# Designing an antibody against a dinitrogenase iron-molybdenum cofactor biosynthesis domain-containing protein

Target sequence: MKIAVPVKEKSLTSEVDDRFARAAFIAIYDIENETVEFLENEAIQAHGAGPKMVEALSKKGTNILIAKSVGQNAFTAINQTGIKVYLAKDGTAEENIKSVIEGTATELKEPRPSSH

Starting antibody Fv, numbered sequentially along each chain: VH: QVQLTESGPGLVAPSQSLSITCTVSGFSLTSASIHWVRQPPGKGLEWLVVIGSSGGTAYNSALKSRLSISKDNSKSQVFLKMNSLQTDDTAMYYCARYYFDEYWGQGTTLTVSS VL: DIELTQSPATLSVTPGDSVSLSCRASQSVFRMLHWYQQKSHESPRLLIKYATKLESGIPSRFSGSGSGTDFTLSINSVETEDFGMYFCQQLVKSPFTFGGGTKLEIK

Backbone model:
């Protein structure tokens, strides 16, 4: 089971990025294998960045996304893939991943726009 | 060494409240989650609740209205409270640490009887 | 809630036999499934984590397989200390439910 987290740096100690589709990096943590992979966001400046990012996460076998915000277009794409979204808390990617694994994270049932 | 030890009242009358303490040693409650699991005599295991390393919680929905969990990190203690006890709450109660290395307490018996 | 169904309820075997215990989930739990042994009057003991990973200190005659909804715990050449109860637990979402258990007993 794989968890994706938008991050500011290529590290699990990085803070969660405020925006999903425009984050420079996405950390993908494999729970059962205890490994992490980082995707660089090559579409950060492109139109439709949200749906393109969701497609990339789906191709990686992502099951869960942890995010502070998810725009409407990205959320629509997420619903089509079966990826579940959990609300990120302030802190590191690692702390947020632990909350999902521990079962104490809150599922996000609707889009949550960024503070732009 | 990692240890978890449950302590509780042993015997409680119906309709009263239970408070059970899990005392941990060998690790910090800020680095691990603690789960509570119960087992009625001769029966299977029922997961009750978790308190996470950062203090977040999740409850078994069937028991949520009667359960609360809290902790004191400085005392290395986790507290389980259950209200409105009935005879079918009679069980062995365990606390456990699940993640990284998994450890279980020895359990404490609760009997709910008049 | 995710329901875990263990079968058979009881397995009667002779020491030296090889056995397989089944755990089936009502929905996919990926490989987020643990196997436990419980002997009489003892706490559960973790055998296998994440469906296939043998826990430290557990004999290599124990193994786990499966993913999704169908899981198997195998014991190659059962020893006398292996008799007892076996439980599976899913770790995907709360409540982190257990299966009903399989009793492994001497024939």
């Amino acid at each position: 089971m794989k968890i994706a987290v938008p991050v500011k740096e290529k590290s699990l100690t990085s803070e969660v990025d405020d925006r999903f589709a425009r984050a420079a990096f996405i950390a993908i943590y494999d729970i059962e294998n205890e490994t992490v992979e980082f995707l660089e966001n090559e579409a950060i400046q492109a139109h439709g960045a949200g749906p393109k990012m969701v497609e990339a996460l789906s191709k990686k076998g992502t099951n869960i996304l942890i995010a502070k915000s998810v725009g409407q277009n990205a959320f629509t794409a997420i619903n089509q893939t079966g990826i579940k979204v959990y609300l990120a808390k302030d802190g590191t990617a690692e702390e947020n991943i632990k909350s999902v694994i521990e079962g104490t994270a809150t599922e996000l049932k609707e889009p949550r726009p960024s503070s732009h | 060494q990692v240890q978890l030890t449950e302590s509780g009242p042993g015997l409680v009358a119906p309709s009263q409240s239970l408070s059970i303490t899990c005392t941990v040693s060998g690790f910090s409650l800020t680095s691990a989650s603690i789960h509570w699991v119960r087992q009625p005599p001769g029966k299977g295991l029922e997961w009750l609740v978790v308190i996470g390393s950062s203090g977040g919680t999740a409850y078994n929905s069937a028991l949520k209205s009667r359960l609360s969990i809290s902790k004191d990190n400085s005392k290395s203690q986790v507290f389980l409270k259950m209200n409105s006890l009935q005879t079918d709450d009679t069980a062995m109660y365990y606390c456990a640490r699940y993640y990284f290395d998994e450890y279980w307490g020895q359990g404490t018996t609760l009997t709910v009887s008049s | 809630d995710i329901e875990l169904t263990q079968s058979p309820a009881t397995l009667s075997v002779t020491p030296g036999d090889s056995v397989s215990l089944s755990c089936r989930a009502s929905q996919s739990v990926f490989r987020m499934l643990h196997w436990y042994q419980q002997k009489s009057h003892e706490s559960p003991r973790l055998l296998i984590k994440y469906a296939t990973k043998l826990e430290s200190g557990i004999p290599s005659r124990f193994s786990g397989s499966g993913s999704g909804t169908d899981f198997t715990l195998s014991i190659n050449s059962v020893e006398t200390e292996d008799f007892g109860m076996y439980f599976c637990q899913q770790l995907v979402k709360s409540p982190f439910t257990f299966g009903g258990g399989t009793k492994l007993e001497i024939k």

Every structure and binding verdict here is a prediction from a modelled interface, not a measurement.

## 1. Is binding preserved in the light-chain F30D mutant?

Prediction: No, it drops sharply. In CDR-L1, Phe30 rests against target Met1 and Asn63. With a small, charged aspartate there, no reliable complex emerges. The starting design remains the template, the running best that each mutant builds on and is compared with.

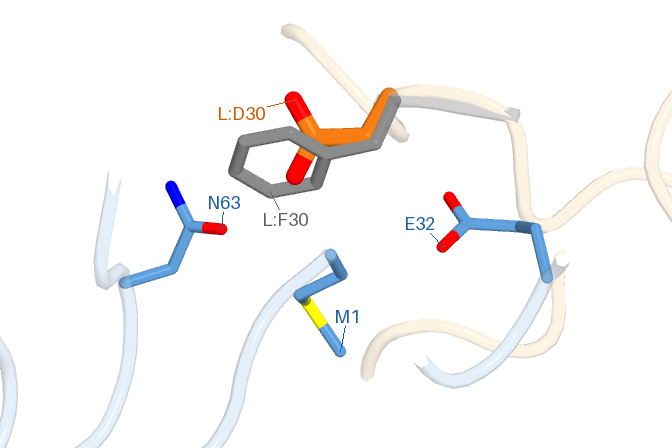
Light-chain F30D overlaid on the template's pose near target Met1, Glu32 and Asn63, with the old side chain gray, the new one orange and the target blue. Each close-up shows one of several predicted models, with close polar atoms joined by dashes; the text follows the consensus of the predictions, so the two can differ.

## 2. Is light-chain F30Y + V92L + F96Y worth making for tighter binding?

Prediction: No, it probably binds worse. Tyr30 keeps target Met1 but loses Asn63, while Leu92, like valine, only grazes Met1. In CDR-L3, Phe96 lies against target Glu102 and Gly103; tyrosine adds hydrogen bonds to their backbones but stops packing on Gly103. Lost packing may outweigh the new bonds.

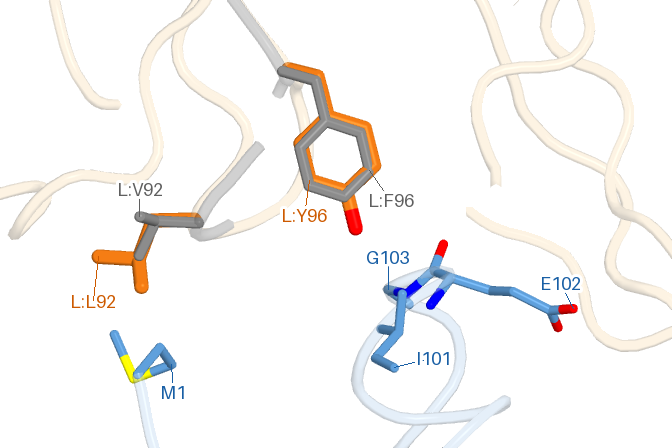
Light-chain F96Y and V92L with target Met1, Ile101, Glu102 and Gly103.

## 3. What happens with heavy-chain S33P + T57K and light-chain V92P?

Prediction: Binding is roughly unchanged, so the template stays. Pro33 meets target Glu102 as serine does, and positions 57 and 92 remain peripheral. Heavy-chain Phe100 gains contact with target Glu34, perhaps offsetting the loss of light-chain Lys53's salt bridge to Glu34 and light-chain Arg31's hydrogen bonds to target Glu32 and Asn33.

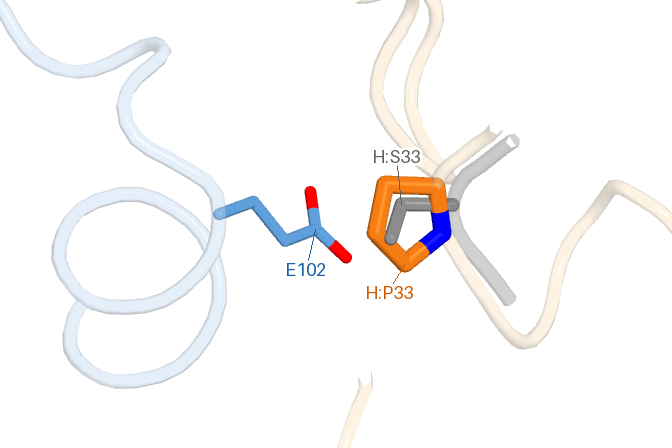
Heavy-chain S33P beside target Glu102.

## 4. What verdict does heavy-chain S33A earn?

Prediction: Favourable; binding goes up, and this becomes the template. Both serine and alanine in CDR-H1 sit against target Glu102, so the hydroxyl seems dispensable. Light-chain Ser94 gains a hydrogen bond to the target's Gly103 backbone, while light-chain Arg31 loses its hydrogen bonds and light-chain Met32 leaves target Glu32. The benefit may come from subtly reseating the interface.

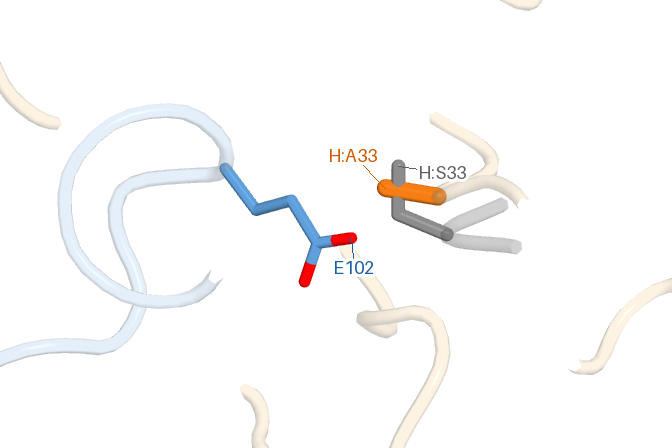
Heavy-chain S33A beside target Glu102.

## 5. Is light-chain F30Q + Y50N + F96T enhancing, neutral or detrimental?

Prediction: Strongly detrimental, with no dependable pose. Three aromatic rings give way to smaller polar groups: Phe30 on target Met1 and Asn63, Tyr50 on Ile31 and Glu32, and Phe96 on Glu102 and Gly103. Together they probably remove too much packing surface.

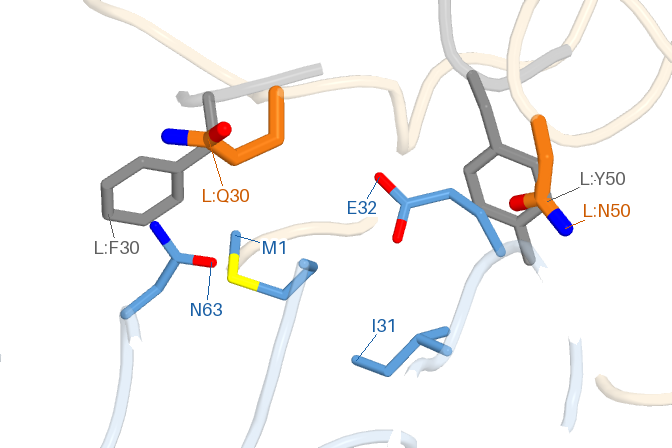
Light-chain F30Q and Y50N with target Met1, Ile31, Glu32 and Asn63.

## 6. Does binding survive heavy-chain F100P and light-chain F30D + R31K?

Prediction: Yes, and it improves, giving a new template. Asp30 keeps contact with target Met1 and hydrogen-bonds to Asn63. Lys31 withdraws from target Glu32, where arginine packs, and Pro100, like phenylalanine, only skims target Glu34. Heavy-chain Tyr99 gains a hydrogen bond to target Tyr29, and light-chain Val92 settles onto Met1.

F30D alone scores badly on the starting design, so its effect apparently depends on the accompanying mutations or on heavy-chain S33A.

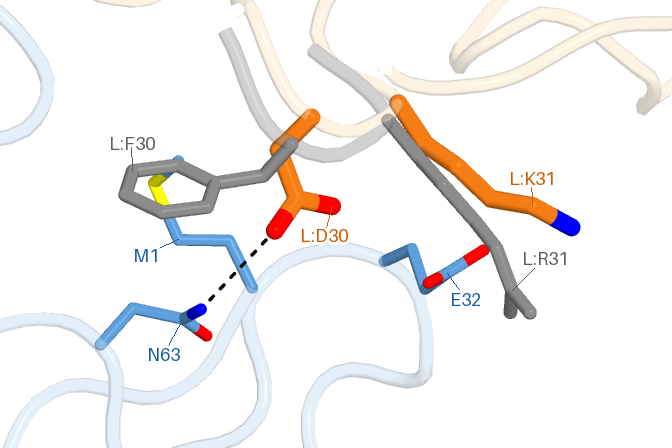
Light-chain F30D and R31K with target Met1, Glu32 and Asn63.

## 7. Is heavy-chain V50K + S53K + T57E worth synthesizing?

Prediction: No, it probably binds far worse, and its pose is uncertain. In CDR-H2, Ser53 hydrogen-bonds to target Glu102 through both backbone and side chain, while Val50 and Thr57 lie at the fringe near target Thr104. Lysines might seem to suit a glutamate, but long charged side chains may not fit here.

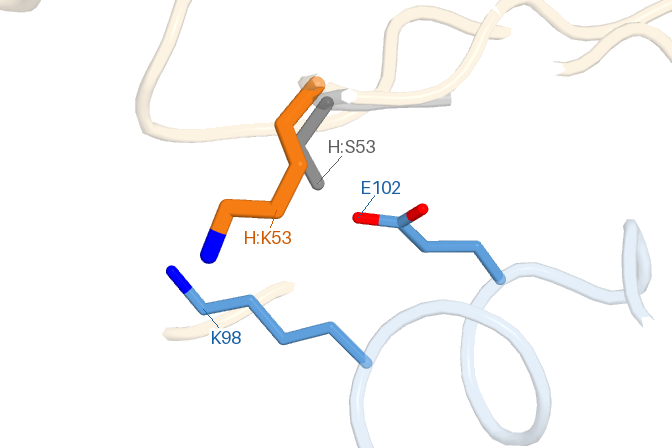
Heavy-chain S53K overlaid on the template's pose near target Lys98 and Glu102.

## 8. What does light-chain K53W + S94T do to binding?

Prediction: It gets much weaker. Lys53 in CDR-L2 hydrogen-bonds to target Asn33 and the Glu32 backbone; tryptophan merely leans on them. Thr94 still touches target Gly103 but loses serine's bond to its backbone. Packing seems a poor substitute for these polar links.

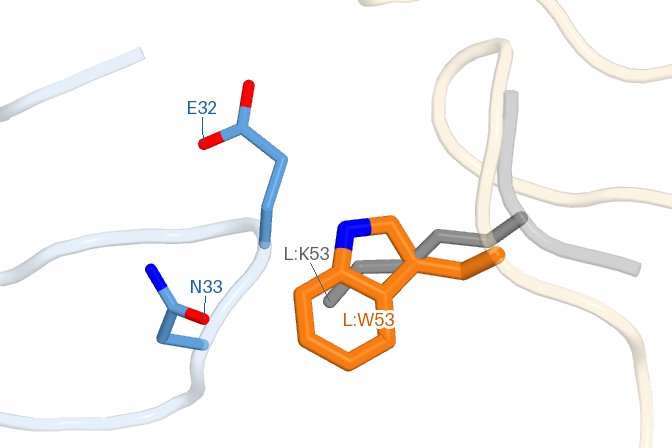
Light-chain K53W with target Glu32 and Asn33.

## 9. What is the verdict on heavy-chain G52H + S53Y?

Prediction: Very unfavourable; no convincing complex forms. Gly52 sits just off target Glu102 and Thr104, next to Ser53 and its bonds to Glu102. Two rings replacing such small residues plausibly crowd the site.

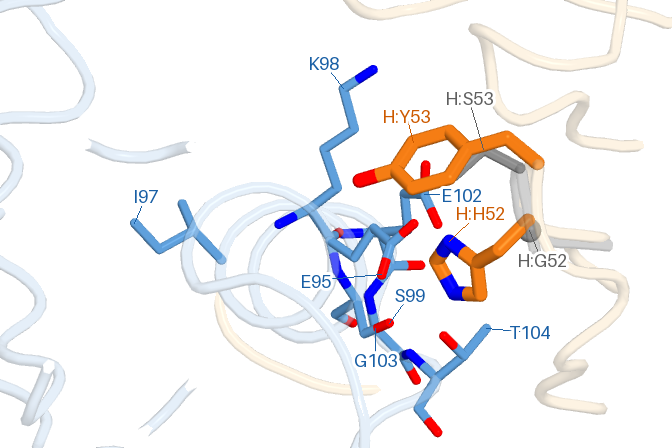
Heavy-chain G52H and S53Y overlaid on the template's pose near target Lys98, Glu102 and Thr104.

## 10. How would you classify heavy-chain G52N + light-chain F96K?

Prediction: Strongly detrimental, again without a trustworthy pose. Asn52 adds bulk near target Glu102, and Lys96 trades the ring covering target Glu102 and Gly103 for a flexible, charged chain. Either could be responsible.

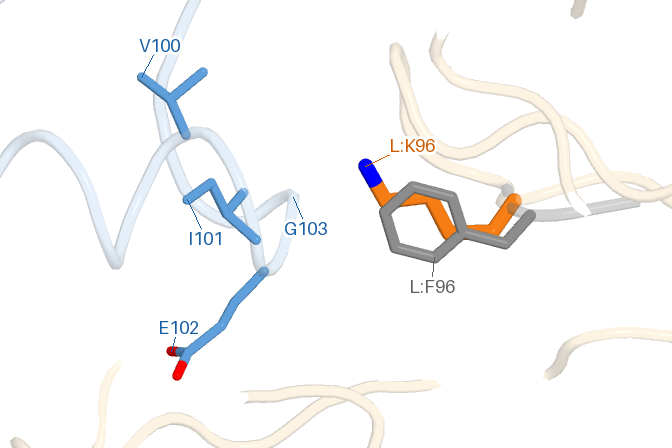
Light-chain F96K with target Val100, Ile101, Glu102 and Gly103.

## 11. Is binding preserved with heavy-chain Y99W?

Prediction: Yes, essentially, though the template keeps tyrosine. In CDR-H3, tryptophan retains the packing on target Ile101 but drops the hydrogen bond to target Tyr29. An aromatic face on Ile101 seems to matter more than the hydroxyl.

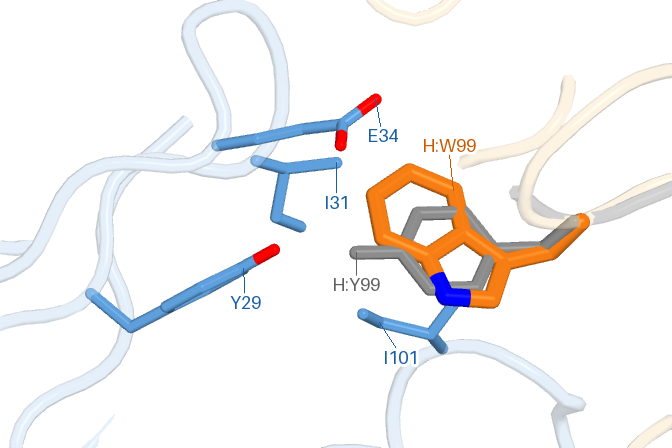
Heavy-chain Y99W with target Tyr29, Ile31, Glu34 and Ile101.

## 12. Is heavy-chain G52K worth making?

Prediction: No, it probably binds far worse. This mutation alone leaves no credible pose, although glycine scarcely contacts target Glu102 and Thr104. As with the histidine and asparagine mutants, the site may lack room, or the loop may need glycine's backbone freedom.

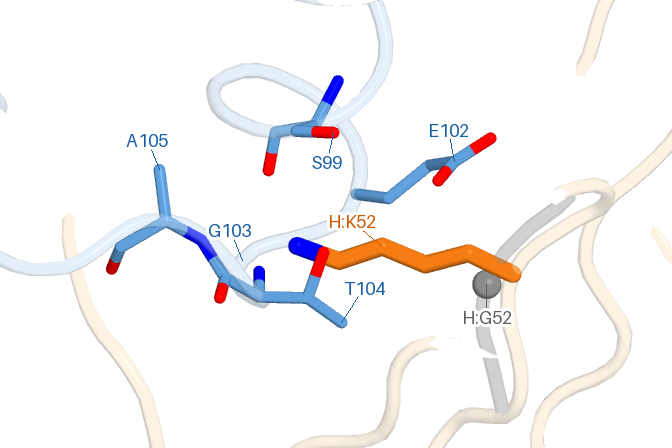
Heavy-chain G52K overlaid on the template's pose near target Glu102, Gly103 and Thr104.

## 13. What happens with heavy-chain V50I + S53F and light-chain Y50P?

Prediction: Binding weakens greatly, and the pose is unresolved. Ile50 is a modest enlargement near target Glu102 and Thr104, but Phe53 lacks serine's hydroxyl for bonding to Glu102. Proline also removes the light-chain ring lying on target Ile31 and Glu32. Both losses are plausible causes.

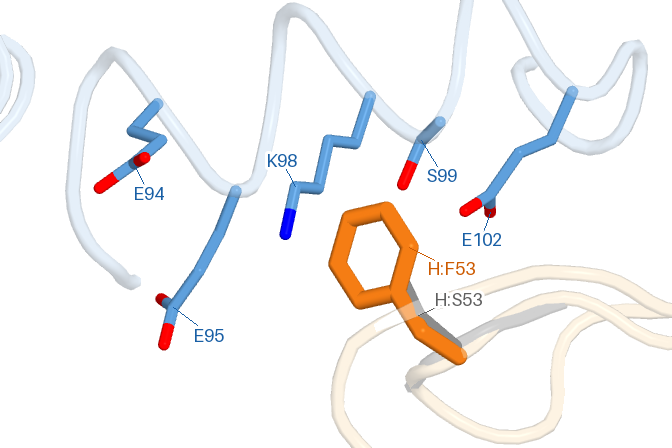
Heavy-chain S53F overlaid on the template's pose near target Glu95, Lys98 and Glu102.

## 14. What verdict goes to heavy-chain G56N and light-chain M32G + Y50N?

Prediction: Very unfavourable, with no reliable arrangement. Light-chain Met32 covers target Met1 and Ile31, and Tyr50 covers Ile31 and Glu32, so shrinking both probably exposes this largely hydrophobic patch. Asn56 also adds bulk near target Thr104.

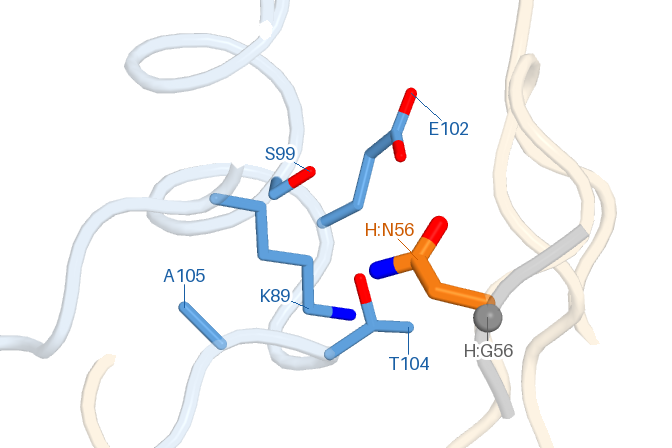
Heavy-chain G56N overlaid on the template's pose near target Glu102, Thr104 and Ala105.

## 15. Are heavy-chain G56T and light-chain D30A + F96Y together enhancing, neutral or detrimental?

Prediction: Strongly detrimental, and the pose shifts. Thr56 now presses on target Thr104, while Ala30 gives up aspartate's Met1 packing and Asn63 hydrogen bond. Tyr96 bonds to the target's Gly103 backbone but no longer packs on Glu102. New contacts elsewhere apparently cannot offset further light-chain losses: Met32 from target Ile31, Lys53 from Asn33 and Val92 from Met1.

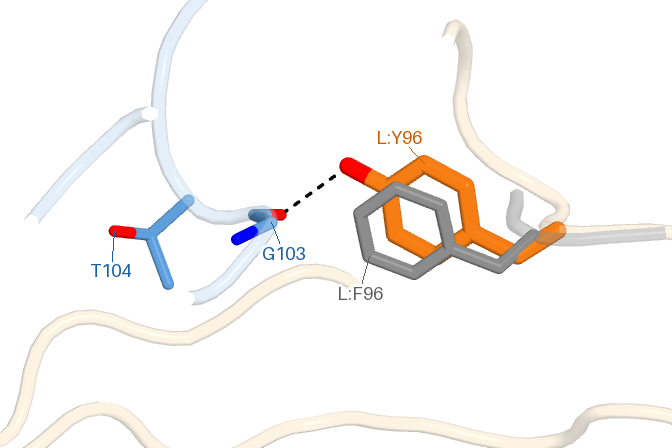
Light-chain F96Y beside target Gly103 and Thr104, with the template overlaid on the new pose.

## 16. Is binding preserved with heavy-chain I34V + E102N?

Prediction: Preserved and improved, making this the template. Neither position, in CDR-H1 or CDR-H3, steadily touches the target before or after, so contacts do not explain the gain. Altered loop support or one less negative charge facing an acidic surface might contribute.

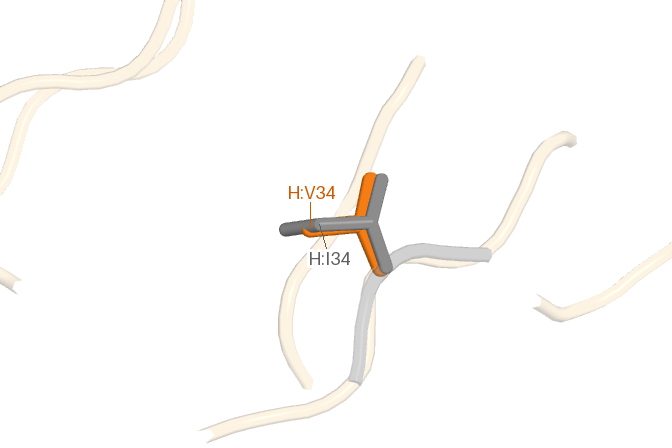
Heavy-chain I34V, with no target residue close enough to draw.

## 17. Is light-chain K53R + F96H worth synthesizing?

Prediction: No, it probably binds far worse. Arg53 reproduces lysine's contacts with target Glu32 and Asn33. The smaller, more polar His96 only brushes target Ile101, Glu102 and Gly103, making lost phenylalanine packing the likelier cause, though neither mutation is tested alone.

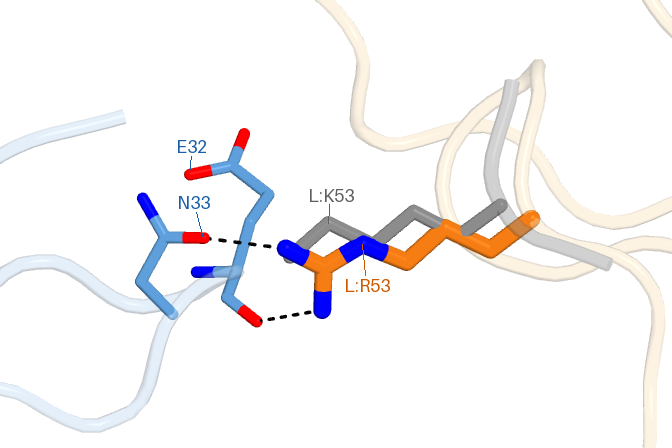
Light-chain K53R with target Glu32 and Asn33.

## What this target wants

The best design is mutant 16, carrying heavy-chain S33A + I34V + F100P + E102N and light-chain F30D + R31K. It has a confidently modelled interface and is predicted to bind far better than the start.

Final sequence: VH: QVQLTESGPGLVAPSQSLSITCTVSGFSLTSAAVHWVRQPPGKGLEWLVVIGSSGGTAYNSALKSRLSISKDNSKSQVFLKMNSLQTDDTAMYYCARYYPDNYWGQGTTLTVSS VL: DIELTQSPATLSVTPGDSVSLSCRASQSVDKMLHWYQQKSHESPRLLIKYATKLESGIPSRFSGSGSGTDFTLSINSVETEDFGMYFCQQLVKSPFTFGGGTKLEIK

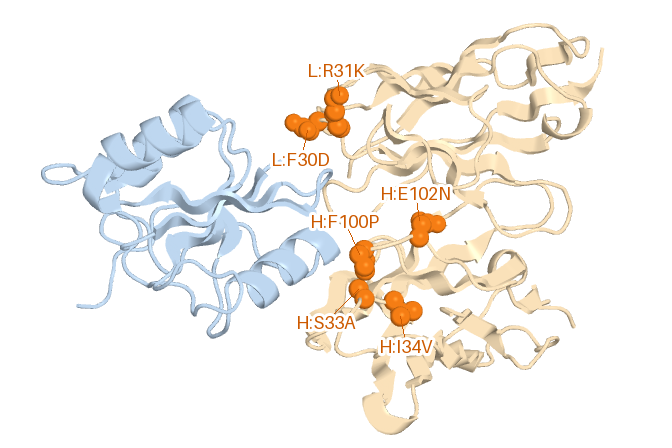
The final complex, with the target pale blue, the antibody pale orange and the mutated side chains as orange spheres.

Around target Ile101 to Gly103, the predictions favor small heavy-chain residues: Ala33, Gly52 and a Ser53 that hydrogen-bonds to Glu102. Heavy-chain position 99 suits tyrosine or tryptophan against Ile101. The light chain adds Phe96 for packing and Ser94 for a bond to the Gly103 backbone.

Around target Met1, Ile31, Glu32 and Asn33, they favor light-chain Met32 and Tyr50 as hydrophobic cover, with Lys53 donating hydrogen bonds. Light-chain Asp30 can bond to target Asn63, but is favored only alongside other mutations.

The predictions argue against enlarging heavy-chain positions 52 and 53, stripping light-chain packing, or replacing light-chain Phe96 with something more polar. Apart from heavy-chain G52K, those warnings rest on combined mutations, so individual blame remains uncertain.